A mostly nonpolar helical surface poses a problem of fit: a binder must cover its hydrophobic side chains without crowding them, while accommodating the polar groups among them. Here that surface belonged to GrpE from Verrucomicrobiota, and the partner was a 94-residue minibinder. All structures and binding outcomes were computed, and none was measured in an assay.

Target sequence: MKAEETDKIKELNTENSSVEEVEESEEVASDQTEITEDQVPHENTEDQGEELAEVEKELTVEELLEQSRKEKEDLYQKVLRAAADFENFRKRTVREKDELRKYAISSLIEELLPALDNLDLGLSAADNHPEAKAVSDGFRMVAQQLTSILKSNGLECLDPVGDEFDPNFHESVGFQSSDEVEDHKIIQVVRKGYTLNGRILRAANVTVSSGPGDDSPGEKES

Starting binder: HHHHREDGFDDIRRMVEEAIKEGNIIALLRIMFVILLLILRILVRHVDDDDDDYRYGYADDDDDDDDDDEPIRLRRRLQELLRELERLARALAQ

Co-folded model of the target and the binder:
Amino acid sequence: MKAEETDKIKELNTENSSVEEVEESEEVASDQTEITEDQVPHENTEDQGEELAEVEKELTVEELLEQSRKEKEDLYQKVLRAAADFENFRKRTVREKDELRKYAISSLIEELLPALDNLDLGLSAADNHPEAKAVSDGFRMVAQQLTSILKSNGLECLDPVGDEFDPNFHESVGFQSSDEVEDHKIIQVVRKGYTLNGRILRAANVTVSSGPGDDSPGEKES
Amino acid sequence: HHHHREDGFDDIRRMVEEAIKEGNIIALLRIMFVILLLILRILVRHVDDDDDDYRYGYADDDDDDDDDDEPIRLRRRLQELLRELERLARALAQ
Repeated sequence: MKAEETDKIKELNTENSSVEEVEESEEVASDQTEITEDQVPHENTEDQGEELAEVEKELTVEELLEQSRKEKEDLYQKVLRAAADFENFRKRTVREKDELRKYAISSLIEELLPALDNLDLGLSAADNHPEAKAVSDGFRMVAQQLTSILKSNGLECLDPVGDEFDPNFHESVGFQSSDEVEDHKIIQVVRKGYTLNGRILRAANVTVSSGPGDDSPGEKES
Repeated sequence: HHHHREDGFDDIRRMVEEAIKEGNIIALLRIMFVILLLILRILVRHVDDDDDDYRYGYADDDDDDDDDDEPIRLRRRLQELLRELERLARALAQ
């Protein structure tokens, strides 16, 4: 009778223990220390094991219900926190992907700039051939539509003829005297510059006016 | 000057300059066709890569998303340009 009840209790404790016992097996040893406050000077007597098992058996239905309510509340709070963390991660990931997209297209467009230069060169040269005007006008329309698409995606062309030289956006390839263009203004754009979403991809290469020339500059400079 | 694997664009610039020097308008137009085709293919590939990323978020029931409309609109415009470029190629063959 008593040995049979002890075996059933051990199975129940094992099932409950396996649910929560990774840490509470260690607490059972500490509880055994607390229980040894009076009766258990050494820890592995079977009598003491039976008293511990009987004490643990005596949890009331009310105590089990309260433990279950606390576990349910704890799990609910963990689910709420995990859902909030996931939503915050999702929002942050969307923002980070948008930023990465903007910077990745910048590198691509920088690589296309020489092709845009060659296209501009070819179209300008085709103007010298009126016999091909119908076809070259078609290419010009396609090139203009391509430029419009790039502009709607943030690409801006820097073609600053007549503007004041700005070292933040322009690179001087030389200075030239001019009676018609004021000092520090741009006479000619040798190579167009570009910005993408307000960032410089390539400065415009320009010739800058040094103002009206002096008469006989070689002799006068001496 | 020696250029890396990007020297396809430098080679194209030399071809444009030679066609201009020779006054060979047919060569010039064919080179411009190649330039445009190359640009458009690179841009379409970039748009396709971005679409793949957004398809994983499609199930989020986000039906007023401008991002979905923007890539589709850009791809459609680029493909319209490719079709126009093919029309010009037929005219050039004449």

Each variant was made from and compared with the baseline, the best design so far. Changed residues always belong to the binder.

## Variant 1: Y54W/L78M

Y54 in helix 2 grazed target R101, and L78 in helix 3 packed against target I149. The variant was predicted to bind less tightly than the baseline and was dropped. W54 only brushed target K97, M78 barely reached I149, and binder L85 lost target F139. Looser helix 3 packing may explain the decline.

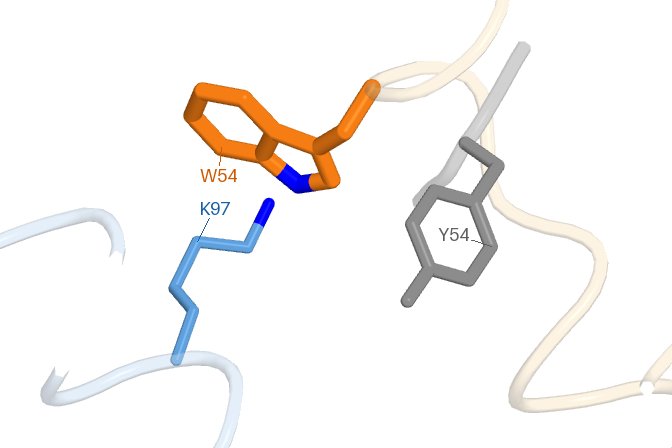
Y54W near target K97, with the old binder overlaid on the new pose; in close-ups, old side chains are gray, new ones orange and target residues blue. Throughout, dashed lines are the polar contacts of just the one model drawn; the text follows the consensus of the predictions, so the two can differ.

## Variant 2: L29K/Y54N/D67S

L29 in helix 2 lay against target V135, S136 and F139. Y54 grazed target R101, and loop residue D67 sat near the like-charged target D98. The changes made predicted binding far weaker and were discarded. No reliable pose emerged. Placing a charge beside V135 and F139 could have been costly, but that change was not isolated.

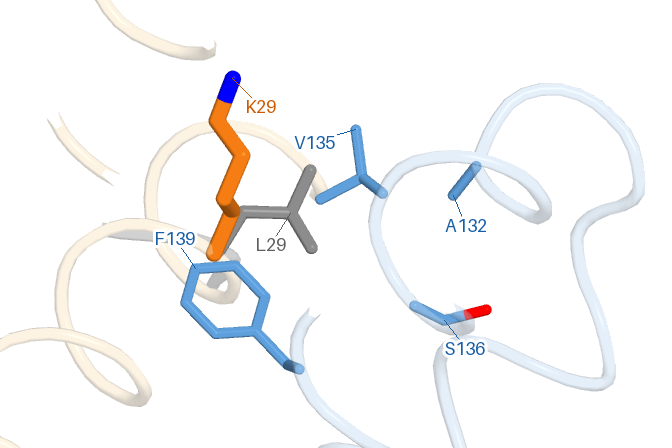
L29K with target A132, V135, S136 and F139.

## Variant 3: L29H/I39V

L29 contacted target V135, S136 and F139, while I39, further along helix 2, contacted target L112, A115 and L146. The modelled complex bound more tightly, and this variant became the baseline. H29 kept V135 and F139 and hydrogen-bonded to S136, while V39 kept both leucines. Binder L92 gained V135, and D67 no longer sat near target D98. Histidine plausibly suited this mixed patch by combining a flat ring with polar nitrogens, although neither change could be credited alone.

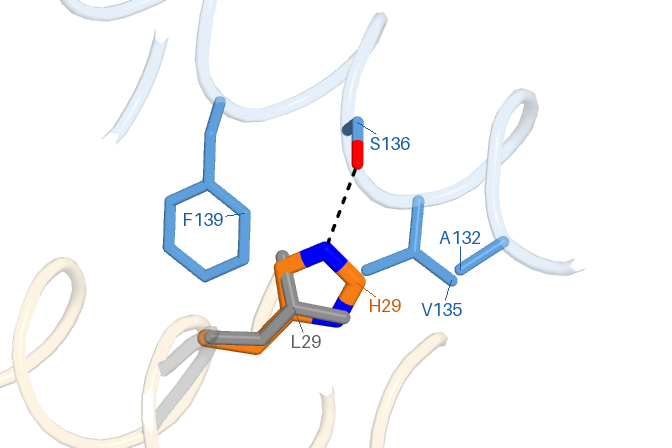
L29H with target A132, V135, S136 and F139.

## Variant 4: R13Y/L88A

R13 in helix 1 hydrogen-bonded to target N118 and packed against it and L121. L88 in helix 3 covered target G138 and F139. The variant looked like a far worse binder in the model and was rejected. Y13 kept only the N118 packing, and A88 made no lasting contact. Binder L85 gained target V142, but L36 lost F139. The lost hydrogen bond and reduced cover over F139 may both have mattered.

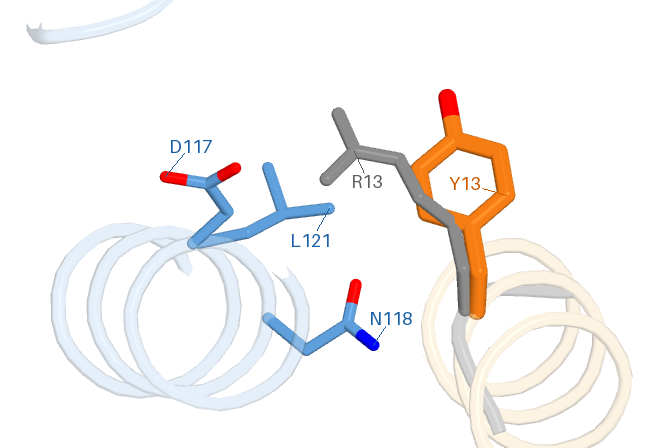
R13Y with target D117, N118 and L121.

## Variant 5: M32W/L74V

M32 in helix 2 nestled among target L119, G122, L123 and F139, and L74 in helix 3 touched target N153. By prediction, the variant probably bound far worse, so the baseline stood. It could not be placed with confidence. A rigid indole may not have fitted the space that flexible methionine filled, though L74V could have contributed.

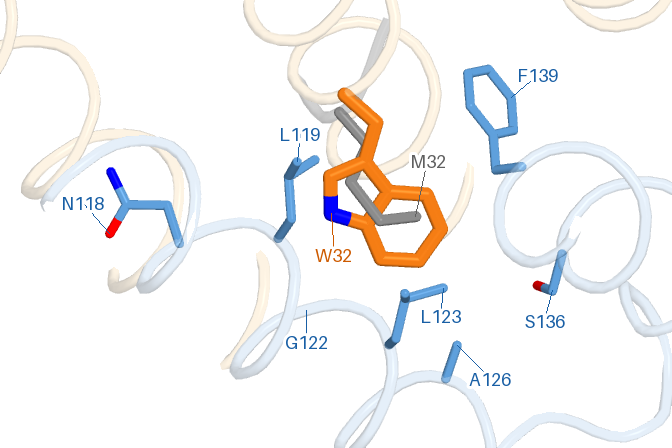
M32W with target L119, G122, L123, F139 and nearby residues.

## Variant 6: L43P/L88K

L43 in helix 2 rested on target L112, and L88 on target G138 and F139. Computed recognition of the target was far poorer, and neither change was kept. No dependable pose was found. Proline may have disrupted the helix, and lysine would have brought charge to a nonpolar contact.

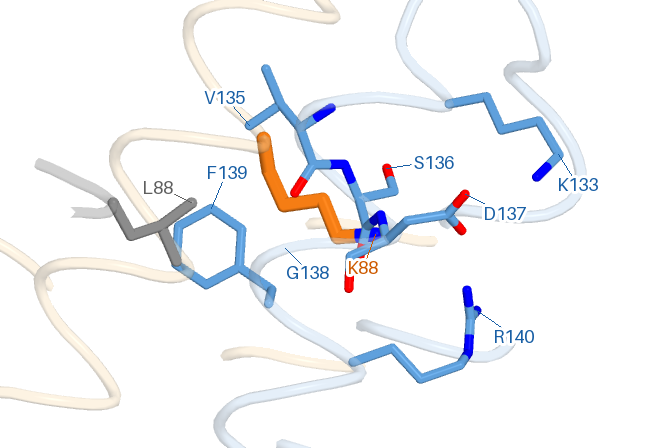
L88K, overlaid on the earlier design's pose, with target V135, G138, F139 and their neighbors.

## Variant 7: I25T/L36F

In helix 2, I25 touched target A126, H129 and A132, and L36 touched target L119, F139 and V142. The variant was expected to bind far less tightly and was set aside. T25 lost A126, whereas F36 kept leucine's partners and added target A143 and L146. Binder D50 and Y58 also gained packing on target R101 and K97, respectively. These contacts did not readily explain so large a decline; polarity at 25 or crowding at 36 was possible.

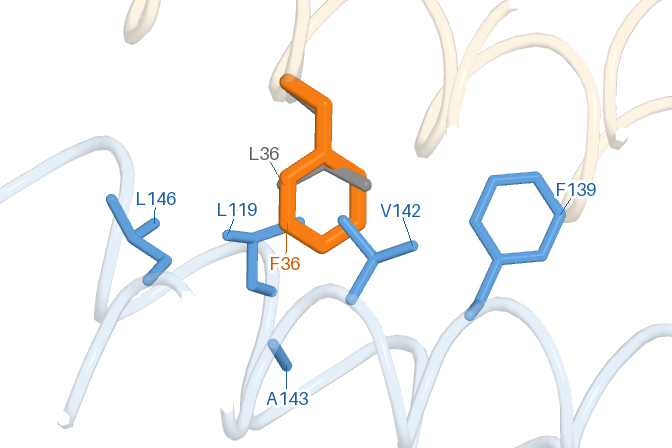
L36F with target L119, F139, V142, A143 and L146.

## Variant 8: L28A/L36M

L28 in helix 2 lay over target G122, A125 and A126, and L36 met target L119, F139 and V142. The changes made modelled binding far weaker and were not retained. The pose was uncertain. Alanine may have been too short to reach such small target residues, though the effect of L36M could not be separated.

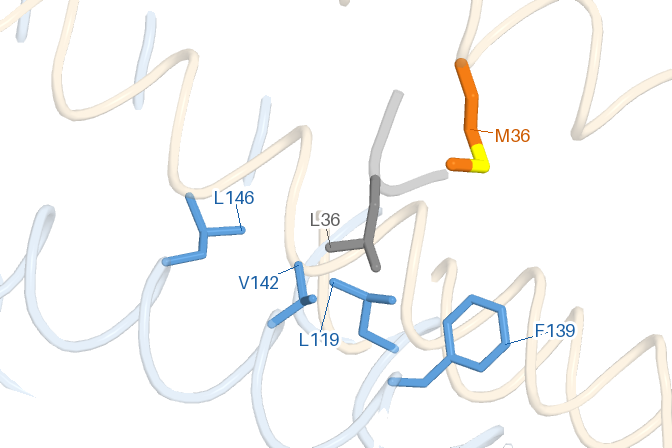
L36M, overlaid on the earlier design's pose, with target L119, F139, V142 and L146.

## Variant 9: R13Y/L43V/E70L

R13 engaged target N118 and L121, L43 touched target L112, and E70 in helix 3 had no persistent contact. The predicted complex was far less tightly bound, leaving the baseline in place. No convincing pose emerged. R13Y had now appeared in two poor variants, though never alone, and valine at 43 may have shortened a useful contact.

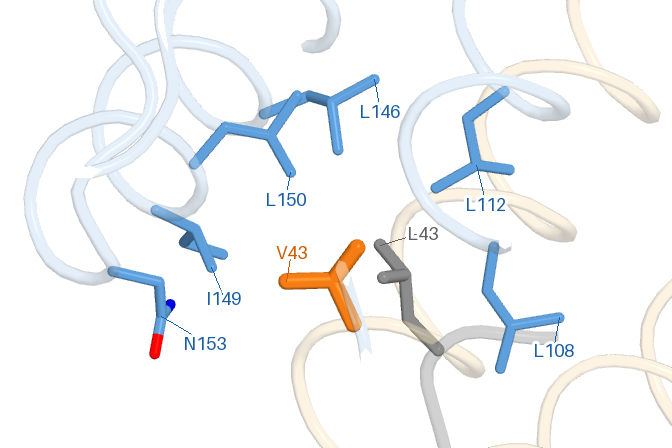
L43V with target L108, L112, L146, I149, L150 and N153.

## Variant 10: I25V/M32F/E80M

I25 met target A126, H129 and A132, and M32 met target L119, G122, L123 and F139. E80 in helix 3 made no stable contact. Computationally, this looked like a far worse binder, and it was dropped. Its placement was unresolved. As with tryptophan, a ring at 32 was a plausible but unproven cause.

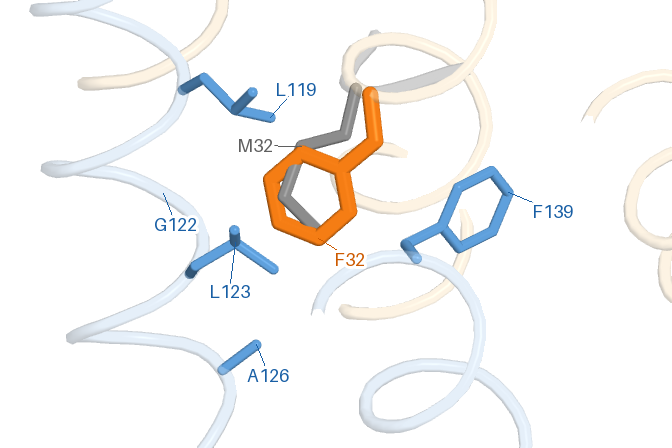
M32F with target L119, G122, L123, A126 and F139.

## Variant 11: L74M/L81M/E84K

In helix 3, L74 touched target N153, L81 packed against target V142, Q145 and L146, and E84 grazed V142 and Q145. The variant probably bound better, according to the prediction, and became the baseline. M74 now met target I149, M81 kept V142 and L146, and K84 packed on V142 while hydrogen-bonding to Q145. Binder R77 gained a backbone hydrogen bond with Q145 and L85 gained V142, while L92 lost target V135. Flexible methionines and lysine's long, amine-tipped chain may together have seated the helix better.

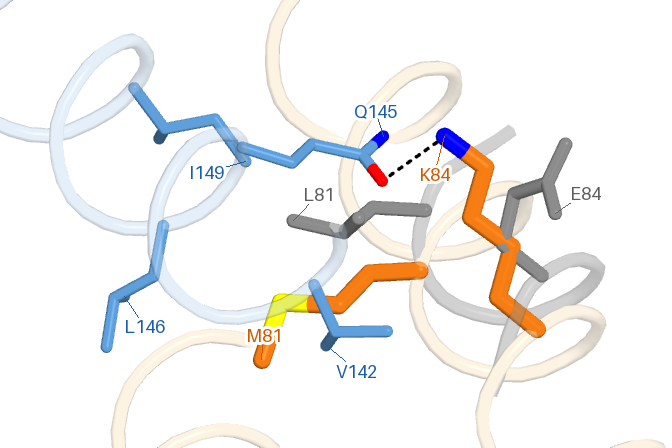
L81M/E84K with target V142, Q145, L146 and I149.

## Variant 12: L28V/M32F/V39M

L28 covered target G122, A125 and A126; M32 contacted target L119, G122, L123 and F139; and V39 touched target L112 and L146. Predicted recognition was far poorer, and the changes were discarded. No trustworthy pose was obtained. Added bulk at 32 and 39 may have kept helix 2 from settling onto the target.

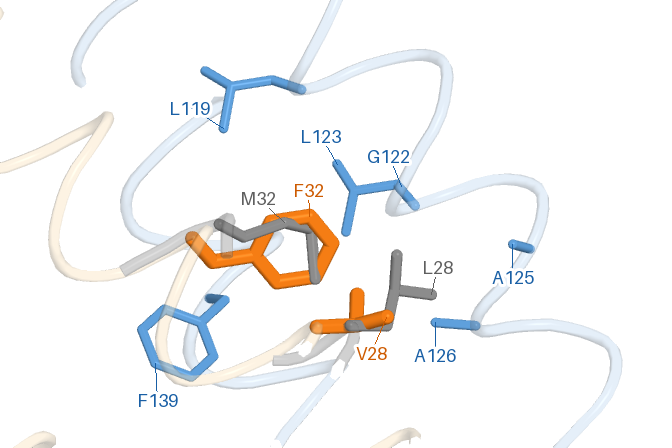
L28V/M32F with target L119, G122, L123, A125, A126 and F139.

## Variant 13: V16L/L28V/R77K

V16 in helix 1 touched target L121, and L28 covered target G122, A125 and A126. R77 packed on target I149 and hydrogen-bonded to S148, S152 and, through backbone, Q145. The variant was expected to bind about as well as the baseline, which was retained. V28 kept only G122 and K77 lost the serine bonds, but L16 added target N118 and G122. Binder R13 and E80 gained hydrogen bonds to N118 and Q145, respectively. Gains and losses may have cancelled.

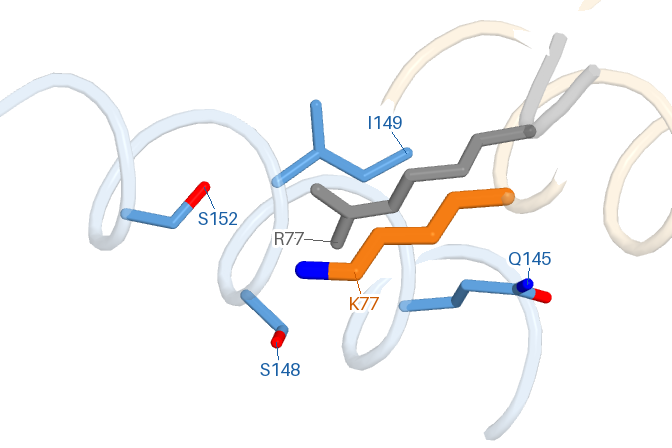
R77K with target Q145, S148, I149 and S152.

## Variant 14: M32F/R45E

M32 sat among target L119, G122, L123 and F139, while R45 in helix 2 had no lasting contact. The changes made computed binding far weaker and were rejected. F32 lost L119, and E45 made no steady contact. Binder M81 gained target I149, but L28 lost A125, L36 lost F139 and R77 lost its Q145 bond. The ring may have displaced neighboring contacts, although the charge reversal could also have mattered.

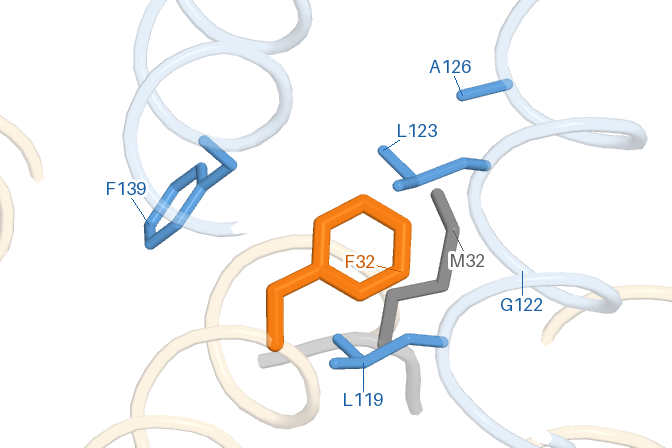
M32F with target L119, G122, L123, A126 and F139.

## Variant 15: V39M/R45E

V39 packed against target L112 and L146, and R45 had no steady partner. The modelled complex bound far less tightly, and the baseline remained. M39 added target A115 and L116, and E45 stayed unengaged. Despite gains by binder R13, L36 and M81, R77 lost its bonds to target Q145 and S148, and K84 lost V142. The longer side chain may have shifted helix 3, but R45E, shared with variant 14, was an equally plausible cause.

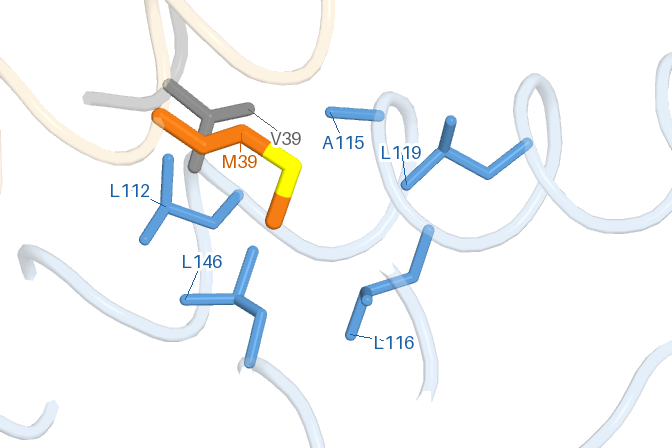
V39M with target L112, A115, L116, L119 and L146.

## What the predictions favored

The best design was variant 11, carrying L29H/I39V/L74M/L81M/E84K. It was predicted to bind far better than the starting design, with a confidently modelled interface.

Final binder: HHHHREDGFDDIRRMVEEAIKEGNIIALHRIMFVILLLVLRILVRHVDDDDDDYRYGYADDDDDDDDDDEPIRMRRRLQEMLRKLERLARALAQ

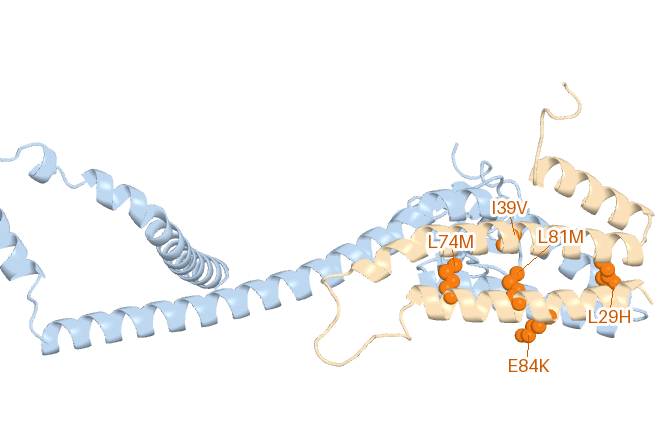
The final complex, with the target pale blue, the binder pale orange and side chains that differ from the start as orange spheres.

The predictions favored aliphatic side chains along binder helix 2: I25 and L28 near target A126, flexible M32 beside G122, L36 on L119 and F139, compact V39 between L112 and L146, and L43 on L112. In helix 3, M74, L78, M81 and L88 covered the target surface from I149 to G138. Polar groups suited places with a partner, as in binder H29 with target S136, K84 with Q145, R77 with S148 and S152, and D50 with R101.

Because changes always came in groups, the cautions are inferences. The predictions argued against aromatic rings at 32 or 36, methionine at 39, lysine at 29 or 88, alanine at 28 or 88, proline or valine at 43, and R13Y or R45E. Close fit appeared to matter more than simply adding contacts.